# Reshaping a nanobody against an ArsR/SmtB family regulator

The starting design is a 114-residue nanobody modelled against a metalloregulator ArsR/SmtB family transcription factor from Ostreibacterium oceani. All structures and mutation effects here are inferred by computation, not measured.

Target sequence: MNKIMNKMSQQFKALSDLSRLRIIAALCTYDELCACHLSELLGFANATITRHMALLIAADWVRRNKQGRWVYYRLNTDNPLVQALQPTLIQTFQSDATCQADTTRLAAIIVASAADQKLCKLSTH

Starting design: QVQLQESGGGLVQAGGSLRLSCAASGSVDINYVMGWYRQAPGKQREFVAISYGTATDYAGSVKGRFTISRDNAKNTVYLQMNSLEPEDTAVYYCNVRRREDEYWGQGTQVTVSA

Folding the sequences together gives this model.
């Protein structure tokens, strides 16, 4: 039987990393994203992104969904802590220069990938 | 489900202009990628232009001549085609994608005479 406080501690610890904060900020702006686009944005290998996402999922910040070979991530807005904190996080991220640049770069990354019709399936390389 | 209705194709002289429109039925949010593809007789379908949010990209052969734009309030994507060349003659298809879901229009014929 896990205490509520232990879960809350895990949830805050999951955000104690600059890369995971940038991922959360991206998901606050774009309702869903795949690992390949996050990997290109952050300059990490897909395995590194998968590890960060696993930590965010375990802490109930993010949900992972699969449709065919397409894997995508969304904020877990059904979680009460996530729902309560999201407005404050969005306000903070929108004023941050790095998060603003990430939003612009990510849109360009998604468009370029879609133009090749080789989206996340190929990005797993 | 998304249904697409294209308009604006036709016959035009080289150097002329056309504007294609594609109206999507249903709600189309920022996560939908909207774009244009074309297929000339005897060739494979090829990418022309794509829009996602405020970002756009173009095939090299149409850069500087074609402009894609998007009106999210009308769920409509446009392709302004300027300085048309006979090589631009093709059936132009509207495409909308989200994840593995993909929708195509029926196509509109664009014919550029020399």
């Amino acid at each position: 039987m896990n205490k509520i406080m232990n879960k809350m501690s895990q949830q805050f610890k999951a955000l104690s990393d600059l890369s995971r904060l940038r991922i959360i900020a991206a998901l606050c702006t774009y309702d869903e994203l795949c690992a390949c686009h996050l990997s290109e944005l952050l300059g990490f290998a897909n395995a590194t992104i998968t590890r960060h996402m696993a930590l965010l999922i375990a802490a109930d910040w993010v949900r992972r969904n699969k449709q065919g070979r397409w894997v995508y991530y969304r904020l877990n807005t059904d979680n009460p802590l996530v729902q309560a904190l999201q407005p404050t996080l969005i306000q903070t991220f929108q004023s941050d220069a790095t998060c603003q640049a990430d939003t612009t770069r990510l849109a360009a990354i998604i468009v370029a990938s879609a133009a090749d019709q080789k989206l996340c399936k190929l990005s797993t390389h | 489900q998304v249904q697409l209705q294209e308009s604006g194709g036709g016959l035009v002289q080289a150097g002329g202009s056309l504007r294609l429109s594609c109206a999507a039925s249903g709600s189309v949010d920022i996560n939908y990628v909207m774009g244009w593809y074309r297929q000339a007789p005897g060739k494979q379908r090829e990418f022309v232009a794509i829009s996602y949010g405020t970002a756009t990209d173009y095939a090299g052969s149409v850069k500087g001549r074609f402009t894609i734009s998007r009106d999210n309030a009308k769920n409509t994507v446009y392709l302004q085609m300027n300085s048309l060349e006979p090589e631009d003659t093709a059936v132009y298809y509207c495409n909308v994608r989200r994840r593995e879901d993909e929708y195509w229009g029926q196509g509109t014929q664009v014919t550029v005479s020399a």

Numbering is sequential along each chain, with no antibody scheme, and residues belong to the binder unless assigned to the target.

Val33 of CDR1, framework Phe47, and Ile50, Tyr52 and Ala55 of CDR2 cover a nonpolar helical patch formed by target Ala107, Ile110, Val111, Ala114 and Ala115. Tyr52 and Asn31 meet a loop at target Tyr30 and Asp31, respectively. CDR3 reaches target Glu32 and the strands carrying target Gln67, Trp70 and Tyr72.

Each round mutates the running best, initially this design, and only improvements carry forward.

## Round 1: Arg98Lys

Arg98Lys is expected to weaken the complex with the target. In CDR3, Arg98 forms a salt bridge with target Glu32 while lying near the like charge of target Arg74. Lysine keeps the charge, yet the variant has no reliable pose, suggesting that arginine's reach or broad hydrogen-bonding group matters.

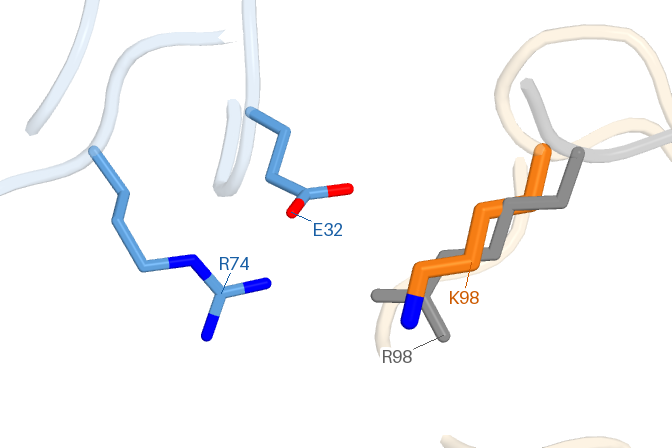
Arg98Lys beside target Glu32 and Arg74, with the old side chain gray, the new one orange and target residues blue. Throughout, dashed lines are the polar contacts of just the one model drawn; the text counts only contacts that most of the models share.

## Round 2: Asp57Tyr/Arg99Leu

Following Asp57Tyr/Arg99Leu, the nanobody is predicted to bind less tightly. Asp57 in CDR2 only grazes target Val111 and Ala115, while Arg99 pairs with target Glu32 and rests against target Trp70 and Tyr72. Both replacements trade charge for nonpolar surface, but without a dependable pose, contacts cannot explain the decline.

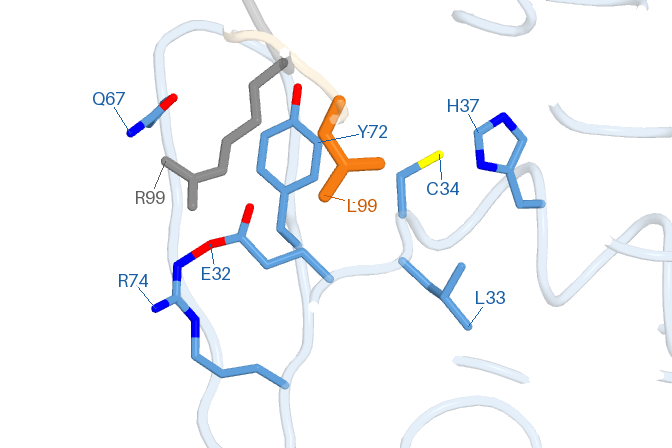
Arg99Leu near target Glu32, Gln67, Tyr72 and Arg74.

## Round 3: Arg99Trp

For Arg99Trp, the computed effect on binding is unfavorable. Tryptophan cannot keep the salt bridge to target Glu32, and its rigid rings may fit poorly beside target Trp70 and Tyr72, although its placement is uncertain.

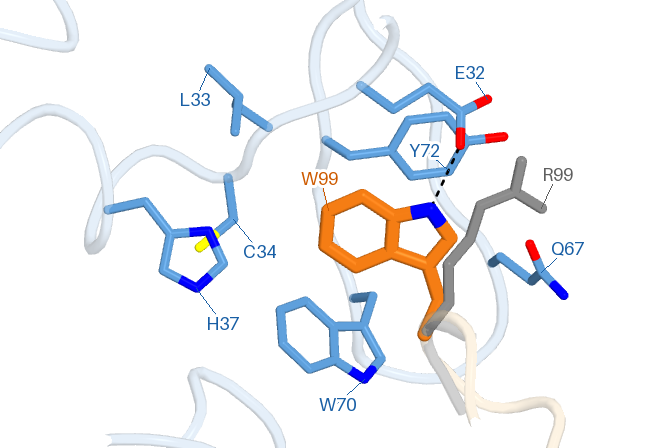
Arg99Trp near target Glu32, Trp70 and Tyr72.

## Round 4: Asp57Glu/Arg99Glu

The Asp57Glu/Arg99Glu variant is predicted to be less able to bind the target. It lengthens an acid beside the nonpolar helical patch and puts another where arginine paired with target Glu32. Repulsion is plausible, but no clear pose confirms it.

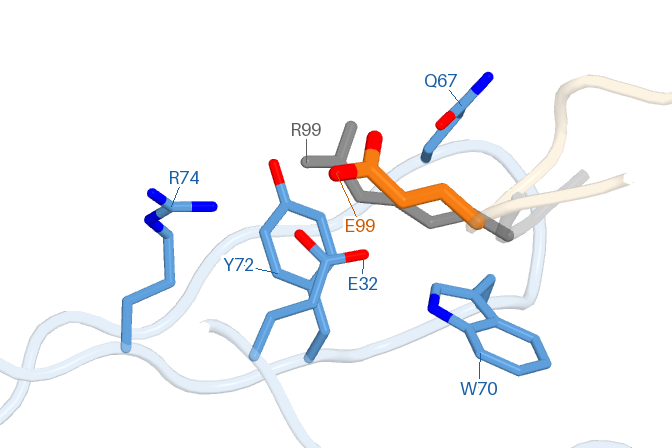
Arg99Glu, overlaid on the earlier pose, near target Glu32, Trp70 and Arg74.

## Round 5: Ser51Gly/Tyr52Ser/Asp57Asn

Ser51Gly/Tyr52Ser/Asp57Asn is expected to weaken the complex. Ser51 and Asp57 hardly reach the target, whereas Tyr52 lies against target Tyr30, Ala107, Ile110 and Val111. Losing that ring is the likeliest cause, though the mutations are not separated and the new contacts are unresolved.

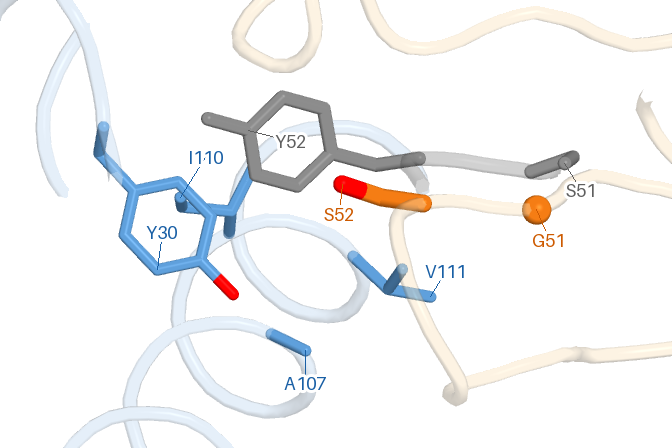
Tyr52Ser and Ser51Gly near target Tyr30, Ala107, Ile110 and Val111.

## Round 6: Gly53Tyr/Asp57Tyr/Arg99Leu

Following Gly53Tyr/Asp57Tyr/Arg99Leu, the nanobody is predicted to bind far more tightly, and it becomes the running best. Where Gly53 in CDR2 has no lasting contact, Tyr53 packs against target Tyr30 and hydrogen-bonds to the backbone of target Asp31. Tyr57 now covers target Val111 and Ala115. Leu99 gives up the salt bridge, removes a positive charge near target Arg74, and nestles against target Gln67, Trp70 and Tyr72.

The last two mutations alone fare poorly in round 2, so Gly53Tyr makes the difference in this combination. Its ring probably anchors the binder on the target loop, letting the other side chains settle.

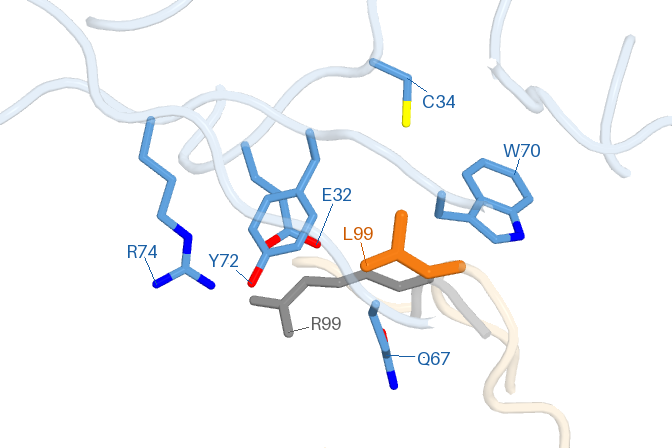
Arg99Leu among target Glu32, Gln67, Trp70 and Tyr72.

## Round 7: Val33Ile/Arg98Ile/Glu100Gly

For Val33Ile/Arg98Ile/Glu100Gly, the prediction is strongly unfavorable. Ile33 enlarges a side chain touching target Ala114. Ile98 cannot reproduce arginine's salt bridge to target Glu32 or hydrogen bond to target Tyr72, and Gly100 drops a side chain lying along target Gly68 and Trp70. These CDR3 losses may explain why no settled pose emerges.

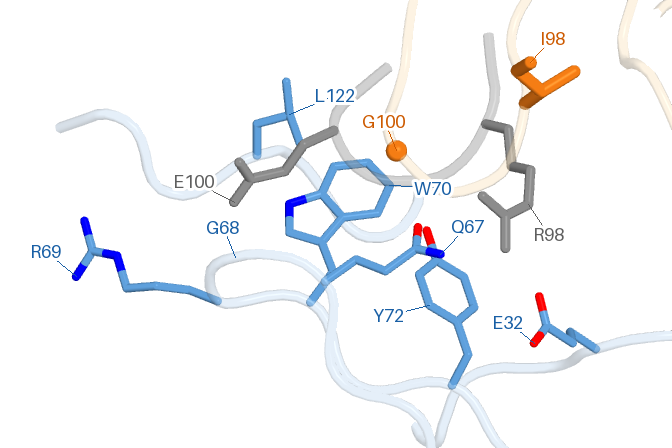
Glu100Gly and Arg98Ile near target Glu32, Gly68, Trp70 and Tyr72.

## Round 8: Arg98Tyr/Asp101Arg

The Arg98Tyr/Asp101Arg variant is modelled as much less able to bind. It removes the charge paired with target Glu32 and reverses that of Asp101, which hydrogen-bonds to target Gln67. Either change could unseat CDR3, and the resulting arrangement is uncertain.

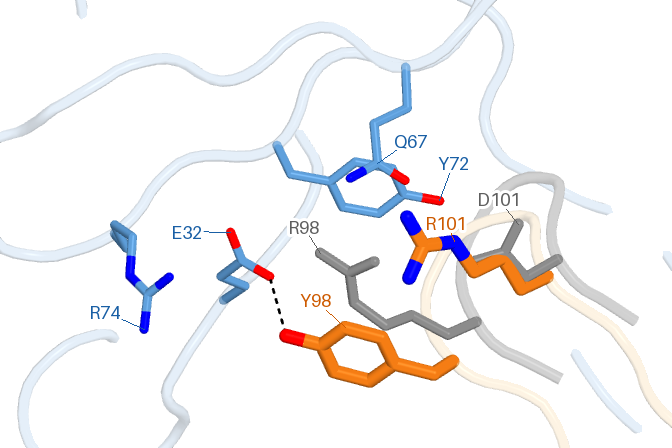
Arg98Tyr and Asp101Arg near target Glu32, Gln67, Tyr72 and Arg74.

## Round 9: Tyr52Val/Tyr53Asp/Thr54Lys

Tyr52Val/Tyr53Asp/Thr54Lys is expected to weaken the complex greatly. Thr54 only skims target Ala107, but both tyrosines press on target Tyr30. No trustworthy pose remains, plausibly because the rings are gone and Asp53 brings negative charge toward target Asp31.

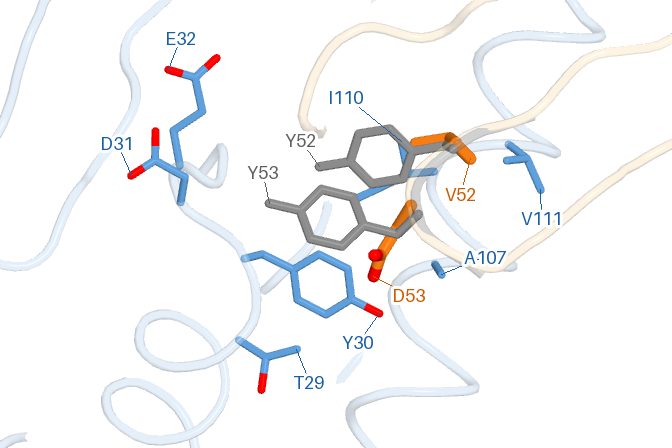
Tyr52Val and Tyr53Asp, overlaid on the earlier pose, near target Tyr30, Asp31 and Ile110.

## Round 10: Val33Pro/Tyr57Trp

Following Val33Pro/Tyr57Trp, predicted binding is far weaker. Both original residues sit on the helical patch. Proline may distort the backbone facing target Ala114, or tryptophan may be too large beside target Val111 and Ala115; the model is too uncertain to decide.

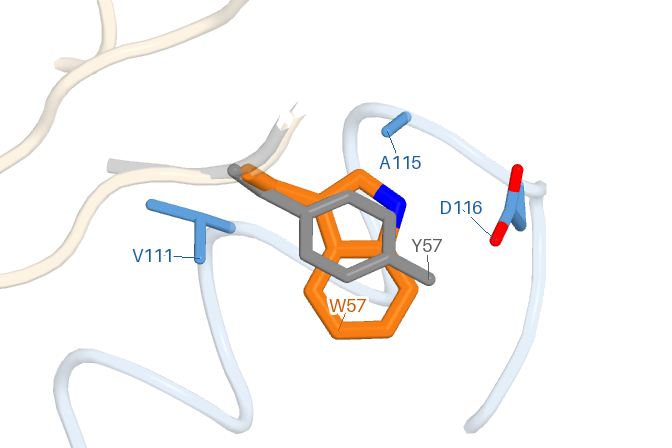
Tyr57Trp near target Val111, Ala115 and Asp116.

## Round 11: Ala55Lys

For Ala55Lys, the computed effect is strongly unfavorable. Alanine's methyl group fits against target Ala107 and Val111. The variant cannot be placed reliably, probably because a long, charged side chain suits this close, nonpolar contact poorly.

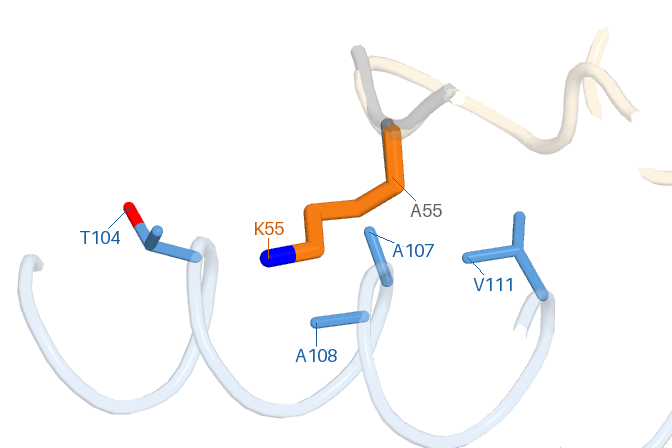
Ala55Lys, overlaid on the earlier pose, near target Ala107 and Val111.

## Round 12: Asn31His

Asn31His is predicted to leave the nanobody much less able to bind. Asn31 hydrogen-bonds to target Asp31 and rests against it and target Glu32. Histidine is also polar, but its larger ring may not match the amide's geometry. Its own contacts are unresolved.

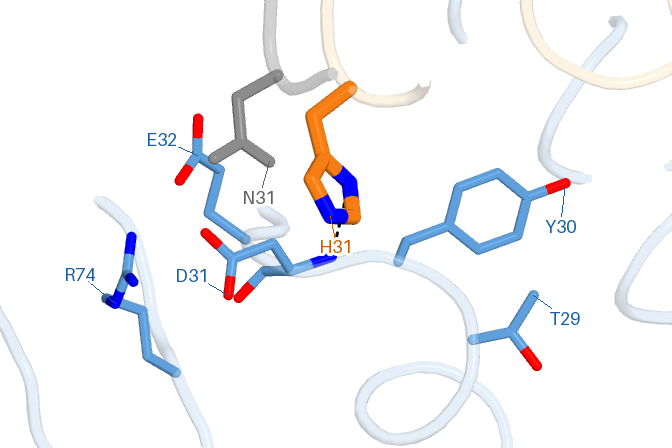
Asn31His near target Tyr30, Asp31 and Glu32.

## Round 13: Ser51Phe/Leu99Asn/Asp101Thr

Ser51Phe/Leu99Asn/Asp101Thr is expected to weaken the complex sharply. Phe51 adds bulk where serine just brushes target Val111, Asn99 offers a polar amide where leucine meets target Trp70 and Tyr72, and Thr101 replaces the partner of target Gln67. No clear pose results, and any of them could be responsible.

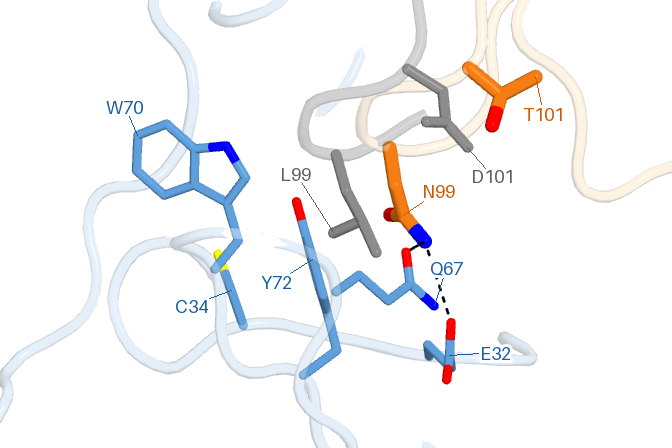
Leu99Asn and Asp101Thr near target Gln67, Trp70 and Tyr72.

## Round 14: Val33Phe

Following Val33Phe, the nanobody is predicted to bind more tightly, and the mutation joins the running best. Phenylalanine keeps valine's contact with target Ala114 and extends to target Ile110. Ile50 loses its packing against target Val111 and Ala115, but the ring's longer nonpolar reach apparently outweighs that cost.

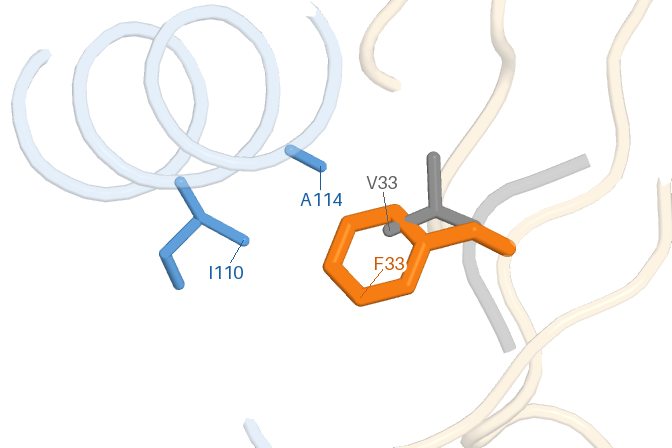
Val33Phe beside target Ile110 and Ala114.

## Round 15: Asn31Ala/Tyr53His/Arg98Asp

For Asn31Ala/Tyr53His/Arg98Asp, the prediction is strongly unfavorable. Ala31 and His53 shrink side chains lying along target Tyr30, Asp31 and Glu32, while Asp98 turns the salt-bridge partner of target Glu32 into a like charge. The pose becomes uncertain, plausibly because the hold on this loop is lost.

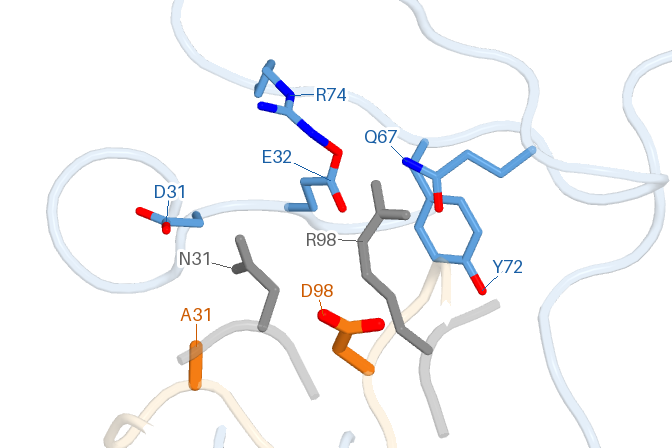
Arg98Asp and Asn31Ala near target Asp31, Glu32 and Tyr72.

## Round 16: Ile30Arg/Thr54Gly

The Ile30Arg/Thr54Gly variant is modelled as better able to bind and becomes the running best. Ile30 in CDR1 scarcely meets target Asp31, whereas Arg30 forms a salt bridge with it, and Tyr53 gains a hydrogen bond to the same residue. Position 54 has no stable contact before or after. Charge pairing is the apparent explanation, but glycine may also help CDR2 adjust.

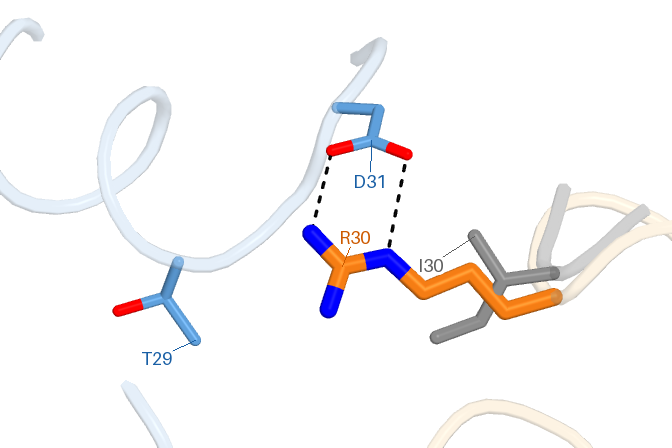
Ile30Arg beside target Thr29 and Asp31.

## Round 17: Asp101Pro

Asp101Pro is expected to weaken the complex greatly. Proline loses the hydrogen bond to target Gln67 and makes no lasting contact. Leu99 and Glu100 also stop packing against target Gln67, and Glu100 leaves target Gly68. Arg98 gains hydrogen bonds to target Gln67 and Tyr72, apparently too little to compensate for the rearranged CDR3.

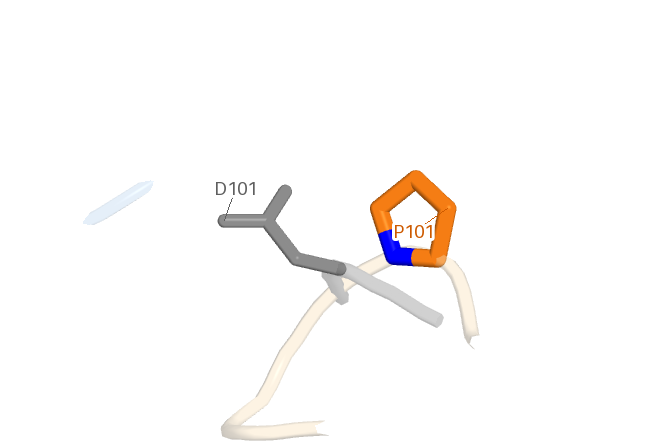
Asp101Pro, with the old binder overlaid on the new pose and no target residue close enough to draw.

## Round 18: Arg30Thr/Thr56Val/Arg97Phe

Following Arg30Thr/Thr56Val/Arg97Phe, predicted binding is far weaker. Thr30 loses the salt bridge to target Asp31, while position 56 stays marginal beside target Val111. Phe97 exchanges arginine's hydrogen bond to the backbone of target Ala114 for packing against target Ala114 and Leu119, and Glu100 loses hold of target Gln67. The new nonpolar contact seems not to repay the polar losses, though no single mutation can be blamed.

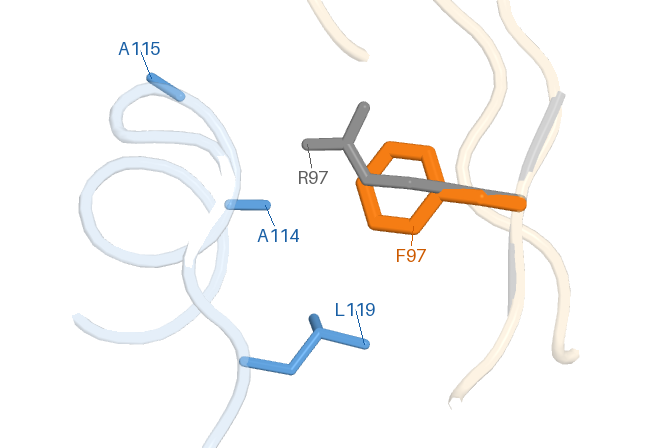
Arg97Phe near target Ala114, Ala115 and Leu119.

## The resulting design

The best design comes from round 16. It carries Ile30Arg/Val33Phe/Gly53Tyr/Thr54Gly/Asp57Tyr/Arg99Leu, has a confidently modelled interface, and is predicted to bind far better than the start.

Final sequence: QVQLQESGGGLVQAGGSLRLSCAASGSVDRNYFMGWYRQAPGKQREFVAISYYGATYYAGSVKGRFTISRDNAKNTVYLQMNSLEPEDTAVYYCNVRRLEDEYWGQGTQVTVSA

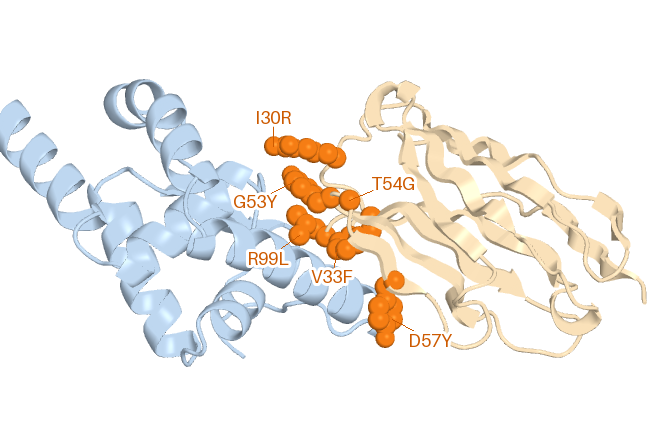
The final complex, with the target pale blue, the binder pale orange and side chains that differ from the start as orange spheres.

## What this target wants

At the loop of target Tyr30, Asp31 and Glu32, the predictions favor aromatic rings, hydrogen-bond donors and positive charge: tyrosines at binder positions 52 and 53, a compact amide at 31, and arginines at 30 and 98. The evidence is most direct for Tyr53, Asn31 and Arg98.

On the helical patch, they favor nonpolar surface sized to each site: phenylalanine at 33, alanine at 55 and, less certainly, tyrosine at 57, with Arg97 retained for its bond to the target backbone. Along the strands, they favor Leu99 when Tyr53 is present, and Glu100 and Asp101 around target Gln67.

The predictions argue against lysine at 55 or 98, histidine at 31, tryptophan at 99 and proline at 101. Combined mutations also suggest avoiding acids opposite the target's acidic loop and smaller replacements for Tyr52 and Tyr53.